Editing a nanobody against a plasmid stabilization system protein

The starting design was a 120-residue nanobody (VHH) modelled against a plasmid stabilization system protein from the Terrabacteria group. It sat with its CDR3 loop along a strand near the target's N-terminus and its CDR2 loop against a helix. Every structure, outcome and statement about binding here came from computational prediction, not measurement.

Target sequence: MTFQVEITPIAEAQIEQAYRWYRERNPEFADRWFRGLMNTIATLQEKPQRCALAVEHEIFPEEVRQLLYGKAKNVYRVLFAIRDDTVYVLYVRHSSQAPLTLNDVEELRGGI

Starting design: EVQLVESGGGLVQAGGSLRLSCAASGFTIKGDNAYWYRQAPGKEREWVAAIFWDDVTDYADSVKGRFTISRDNSKNTVYLQMNSLKPEDTAVYYCNVLNYRRGGTLRFYWGQGTQVTVSS

Numbering runs sequentially along each chain, without an antibody scheme. In CDR3, the binder's Leu106 and Phe108 made backbone-to-backbone hydrogen bonds with the target's Ile7 and Val5, much as neighbouring strands pair in a sheet. The binder's Leu98 lay against target Met38, and its Tyr100 reached target Glu12. In CDR2, Phe52, Trp53, Asp54 and Val56 gathered around the target's Arg35. The framework took part too, with Glu44 pairing with target Lys47 and Trp110 resting against target Thr2 and Gln45. Each variant was made by editing the binder in the best design so far.

The first variant changed leucine 106 to histidine and scored about level with the starting design. Histidine kept the backbone bond to target Ile7 and the contacts with Ile7 and Glu12, and added a hydrogen bond to Glu12. Elsewhere, the binder gained polar contacts with target Glu46 and Glu16, while its Trp53 lost packing against target Asp31 and its Tyr100 against Glu12. These shifts may have cancelled out, and the edit was not kept.

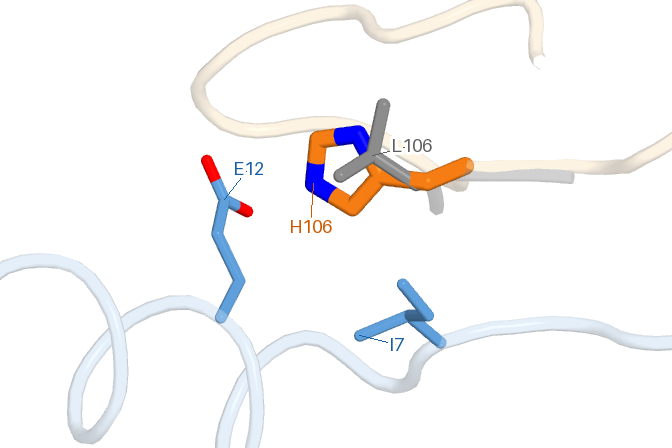
Leucine 106 to histidine, with the old side chain in gray, the new one in orange and the target's Ile7 and Glu12 in blue. Here and below, any dashes link polar atoms that lie close in one sampled model; the discussion ignores those that don't recur across predictions.

Changing phenylalanine 52 to leucine together with phenylalanine 108 to tyrosine gave a variant that scored far below the starting design. Phe52 had lain against target Arg35 and Asn39, and Phe108 against target Val5, Ala42 and Gln45. The variant could not be placed reliably on the target, so its new contacts were unknown. Losing a ring at 52 or pushing a hydroxyl into a largely nonpolar site at 108 could each have hurt, but the pair did not separate these possibilities. Both edits were dropped.

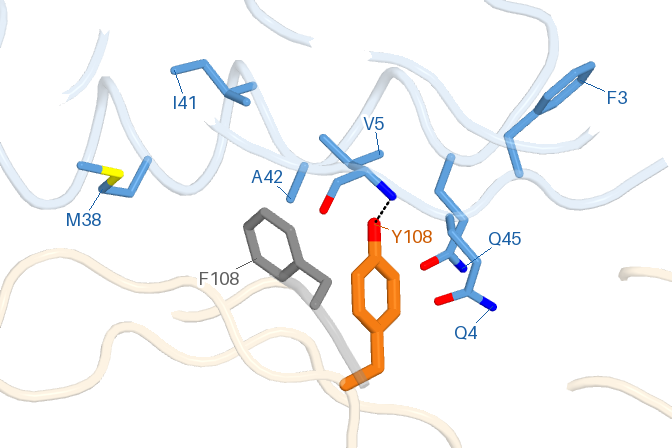
Phenylalanine 108 to tyrosine, among target residues including Val5, Ile41, Ala42 and Gln45.

With leucine 98 changed to tyrosine, the design scored far below the start. Leucine had made a nonpolar contact with target Met38, and the tyrosine variant had no dependable binding arrangement. A long, rigid ring with a polar tip may have fitted poorly in that space, so leucine stayed.

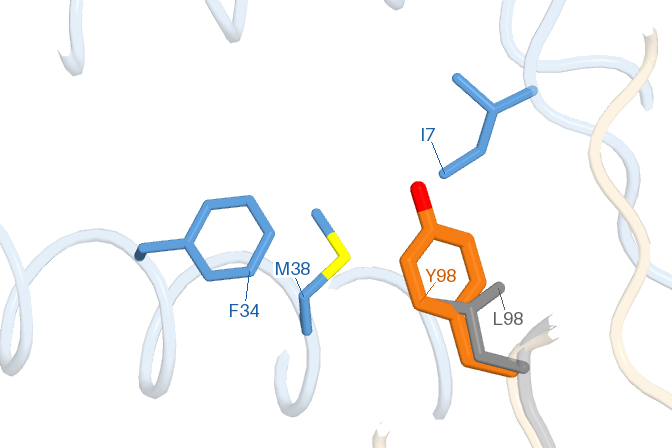
Leucine 98 to tyrosine, with the target's Ile7, Phe34 and Met38.

Tyrosine 100 to phenylalanine scored roughly even with the starting design. Removing the hydroxyl removed the hydrogen bond to target Glu12, and the ring now lay against target Phe34 instead. A polar contact seemed to have been traded for a nonpolar one of similar worth. Tyrosine was retained.

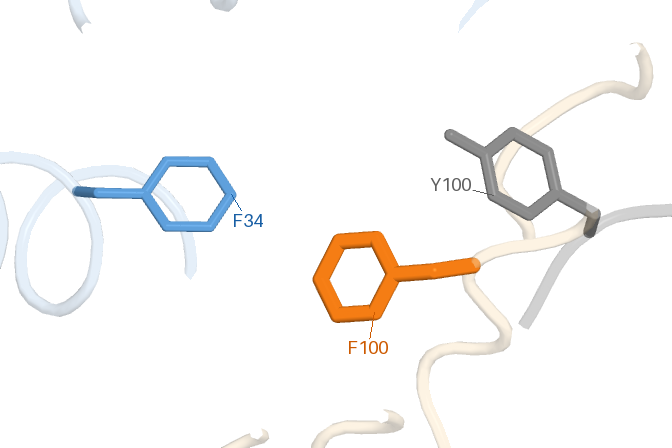
Tyrosine 100 to phenylalanine beside the target's Phe34, with the old binder laid onto the new pose.

The next variant changed phenylalanine 52 to tyrosine, and it scored above the starting design. The ring still rested on target Arg35 and Asn39, and the residue now also hydrogen-bonded to Asn39. Farther off, the binder's Thr105 came against target Thr8. The likely benefit was that the added hydroxyl found a partner without giving up the ring's packing. This variant became the best design so far.

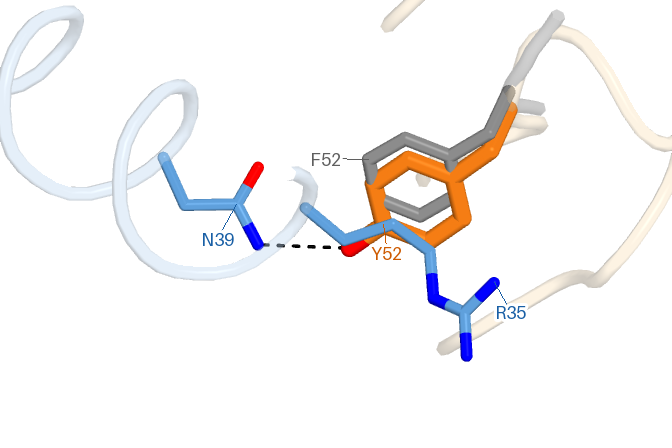
Phenylalanine 52 to tyrosine, next to the target's Arg35 and Asn39.

On that background, leucine 106 to arginine scored above the best design so far. Arginine preserved the backbone bond to target Ile7 and the packing against Ile7 and Glu12, while adding a salt bridge to Glu12. Its long carbon stem can stand in for leucine as its charged tip meets an acid. Since histidine's hydrogen bond to the same glutamate had brought no net gain, the full positive charge plausibly mattered. Arg106 was carried forward with Tyr52.

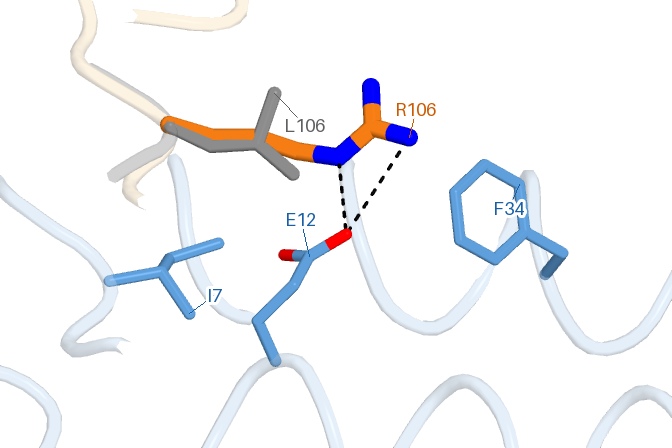
Leucine 106 to arginine, with the target's Ile7, Glu12 and Phe34.

When aspartate 54 was changed to lysine, the variant scored far below the best design so far. Aspartate had sat near the like-charged target Asp31 but formed a salt bridge with target Arg35. Lysine might have suited the first neighbour, yet it would repel the second, and the prediction gave no trustworthy placement. The pairing with Arg35 probably mattered more than relief from Asp31, and aspartate stayed.

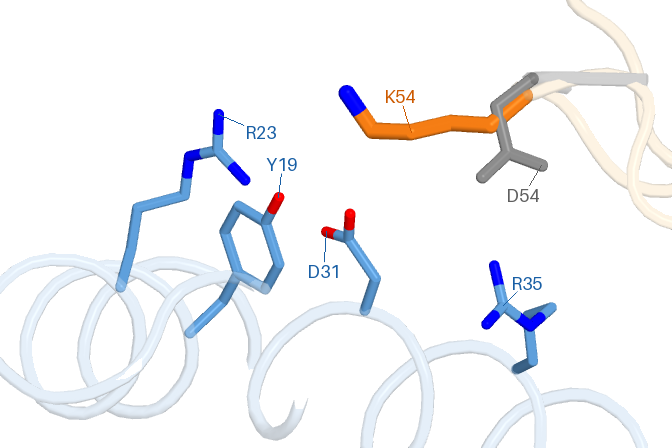
Aspartate 54 to lysine, with the variant laid onto the earlier design's pose near the target's Tyr19, Arg23, Asp31 and Arg35.

Tyrosine 52 to glutamate scored far below the best design so far and was discarded. Tyrosine had packed against target Arg35 and Asn39 and hydrogen-bonded to the latter, whereas with glutamate the binder's position became uncertain. An acid beside an arginine looks attractive, but it apparently could not replace the broad face of a ring.

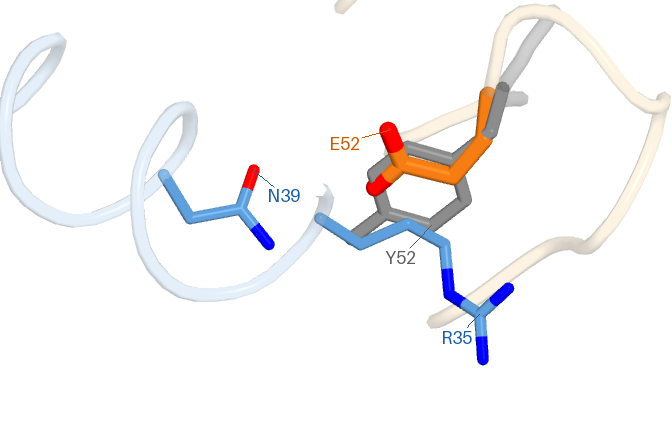
Tyrosine 52 to glutamate, beside the target's Arg35 and Asn39.

In CDR1, changing tyrosine 35 to serine produced a variant that scored below the best design so far. In that design, the binder's Tyr35 had hydrogen-bonded to target Asn39, while serine made no consistent contact with the target. Both residues carry a hydroxyl, but serine's was presumably too close to the backbone to span the gap. The edit was set aside.

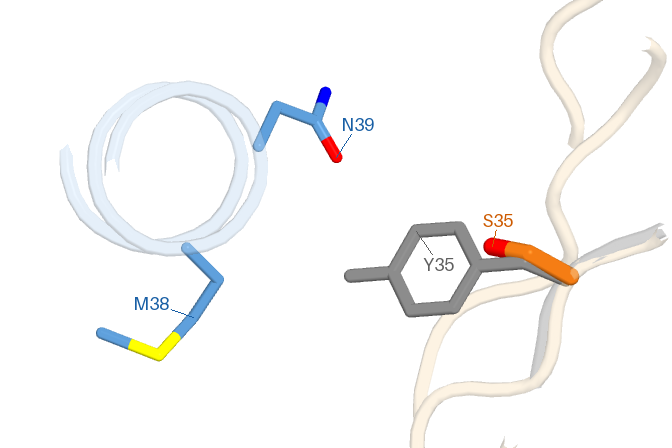
Tyrosine 35 to serine, with the target's Met38 and Asn39.

A variant changing tyrosine 52 to glutamine scored far below the best design so far. Glutamine could in principle have kept a hydrogen bond to target Asn39, but no reliable complex emerged. Because this neutral residue fared much like glutamate, charge alone seemed an unlikely explanation. The results at this position pointed instead to a need for an aromatic ring against target Arg35 and Asn39, and Tyr52 remained.

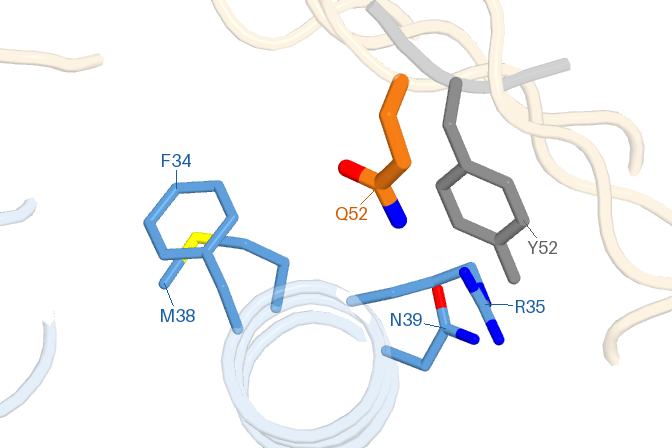
Tyrosine 52 to glutamine, with the target's Phe34, Arg35, Met38 and Asn39.

Glycine 104 to serine left the variant scoring far below the best design so far. Glycine had only grazed target Ile7, Thr8, Pro9 and Glu12, and serine held no lasting contact. A salt bridge between the binder's Arg101 and target Glu6 also disappeared, but the contacts did not explain so large a drop. Glycine permits backbone angles that other residues resist, and the loop may have depended on that freedom. It was kept.

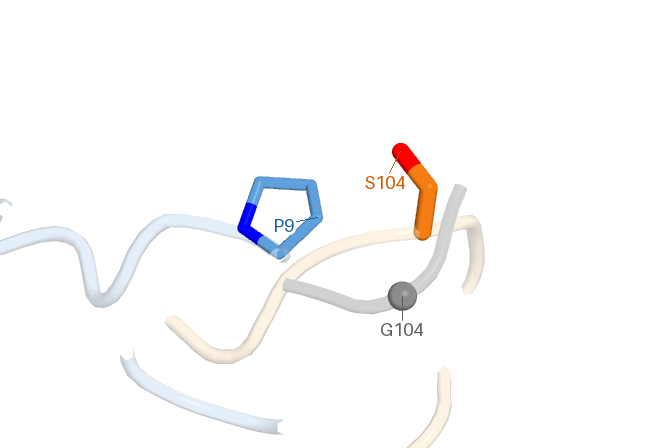
Glycine 104 to serine, near the target's Pro9.

Changing phenylalanine 108 to histidine gave a design that scored far below the best so far. Phe108 had nestled among target Val5, Ile41, Ala42 and Gln45 while its backbone paired with Val5. The histidine variant could not be positioned with confidence and was dropped. Its smaller, more polar ring was probably a poor match for this mostly hydrophobic patch.

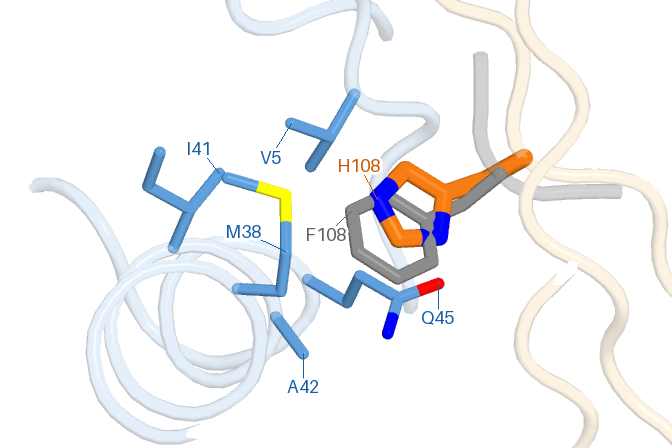
Phenylalanine 108 to histidine, with the variant laid onto the earlier design's pose beside the target's Val5, Met38, Ile41, Ala42 and Gln45.

Tryptophan 53 to methionine scored far below the best design so far. Tryptophan had spread across target Asp31, Phe34 and Arg35, and without it the prediction settled on no convincing arrangement. Methionine is also hydrophobic, but a thin, flexible chain probably could not cover the helix as the flat double ring had. Trp53 stayed.

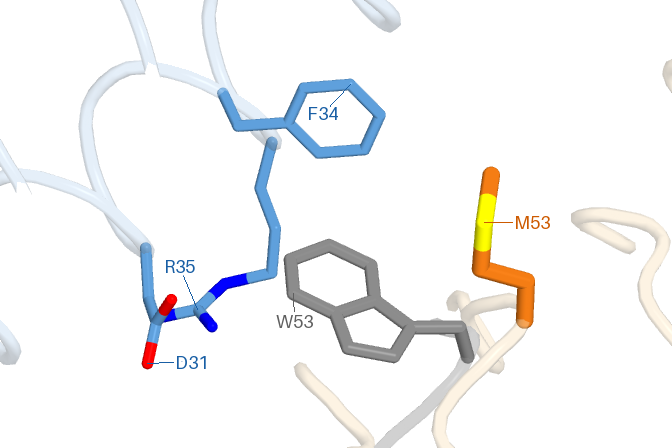
Tryptophan 53 to methionine, with the target's Asp31, Phe34 and Arg35.

The variant changing leucine 98 to proline scored far below the best design so far and was not kept. Its placement was too uncertain to show what became of the contact with target Met38. Proline restricts the backbone and lacks an amide hydrogen, so it may have distorted the base of CDR3. Together with the tyrosine result, this suggested that the site suited leucine's particular size and shape.

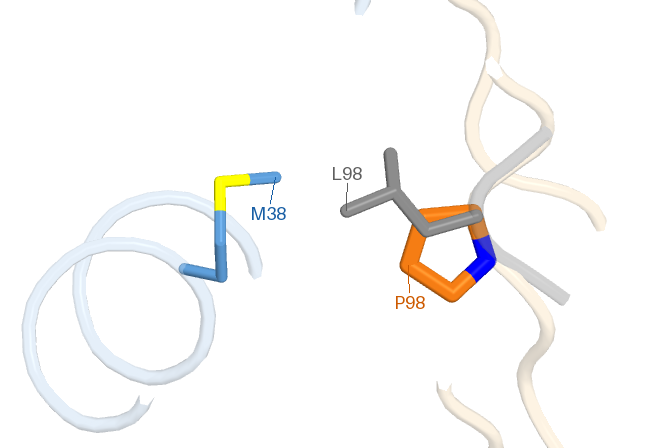
Leucine 98 to proline, beside the target's Met38.

Asparagine 33 to phenylalanine and alanine 34 to valine, made together, scored far above the best design so far. Asparagine had only brushed target Met38, whereas the new ring packed against both Phe34 and Met38 of the target. Binder position 34 had no consistent target contact before or after. The binder's Tyr100 also gained packing against target Ile7, Phe34 and Met38, although its Arg45, Arg101 and Thr105 lost contacts with target Thr2, Glu6 and Thr8, respectively. A fuller hydrophobic cluster was a plausible cause, but valine could have helped from within the nanobody, and neither edit was tested alone. Both were carried forward.

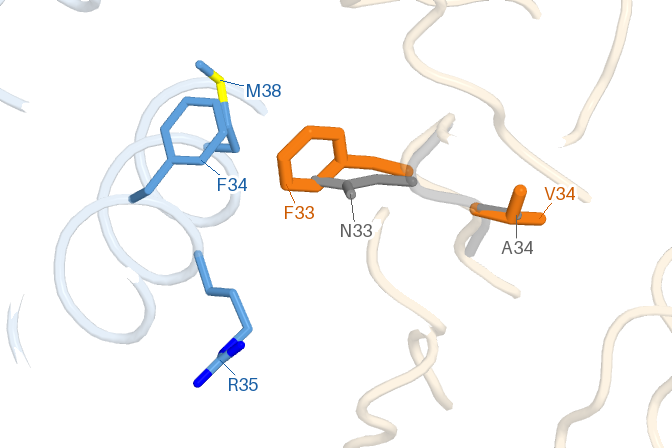
Asparagine 33 to phenylalanine and alanine 34 to valine, with the target's Phe34, Arg35 and Met38.

Combining valine 56 to aspartate with arginine 106 to alanine gave a variant that scored below the best design so far. Aspartate kept valine's contact with target Arg35 and added a salt bridge. Alanine kept the backbone pairing and packing with target Ile7, but lost arginine's contacts with target Thr8, Pro9 and Glu12, including the salt bridge. The loop found other partners, with the binder's Tyr100 and Gly103 hydrogen-bonding to target Glu12 and its Arg102 pairing with target Glu16, while some packing on target Ile7 and Glu6 was lost. Losing Arg106 may have outweighed the gains, though an acid so near the binder's Asp54 could also have carried a cost. Neither edit was kept.

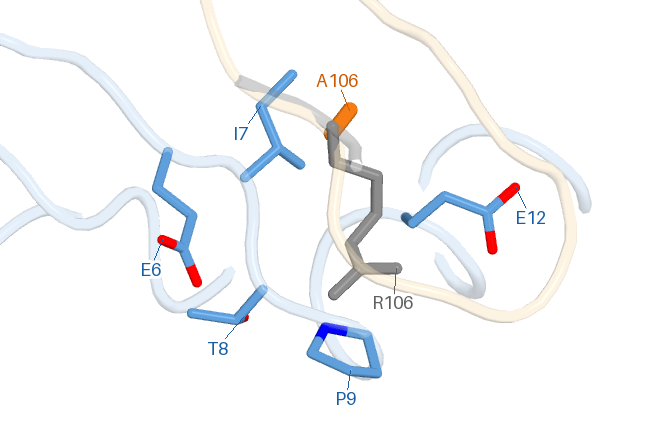
Arginine 106 to alanine, with the target's Glu6, Ile7, Thr8, Pro9 and Glu12.

Arginine 107 to glutamine scored about the same as the best design so far. Glutamine still lay against target Glu6 but could not form arginine's salt bridge with it. That charge pair apparently contributed little, as is often true when water can compete for both partners. Arginine was left in place.

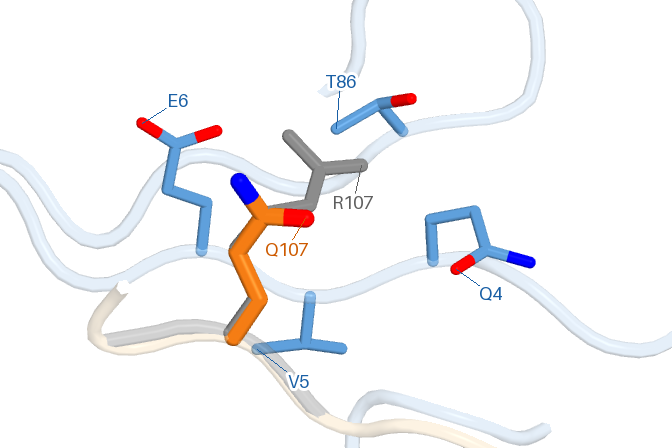
Arginine 107 to glutamine, with the target's Gln4, Val5, Glu6 and Thr86.

The best design overall carried four edits: asparagine 33 to phenylalanine, alanine 34 to valine, phenylalanine 52 to tyrosine and leucine 106 to arginine. It scored far above the starting design, and its interface was predicted with confidence.

Final design: EVQLVESGGGLVQAGGSLRLSCAASGFTIKGDFVYWYRQAPGKEREWVAAIYWDDVTDYADSVKGRFTISRDNSKNTVYLQMNSLKPEDTAVYYCNVLNYRRGGTRRFYWGQGTQVTVSS

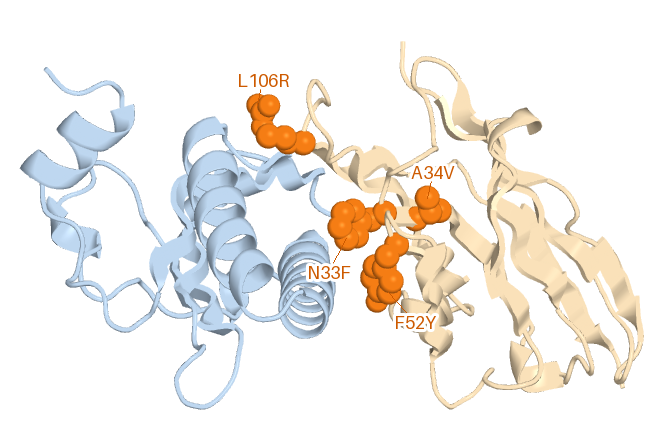
The whole final complex, with the target in pale blue, the binder in pale orange and the side chains that differ from the start as orange spheres.

The predictions favored a binder that paired its CDR3 backbone with the target's Val5 and Ile7 and covered the neighbouring hydrophobic surface with well-fitting side chains. On the binder, that meant phenylalanine at 108, leucine at 98 and an aromatic ring at 100, joined by the Phe33 and Val34 pair, with Phe33 against target Phe34 and Met38. Along the target helix, they favored tryptophan at binder position 53 and tyrosines at 35 and 52 that could reach target Asn39. The charges that appeared useful were an acid at 54 facing target Arg35 and an arginine at 106 facing target Glu12, while the charge at 107 seemed dispensable. The changes they disfavored were removing the rings at 52 or 53, shortening Tyr35, reversing the charge at 54, putting histidine at 108, placing tyrosine or proline at 98, and replacing Gly104 even with serine. Added polar contacts were predicted to help where the existing packing was preserved, and did not by themselves ensure a better design.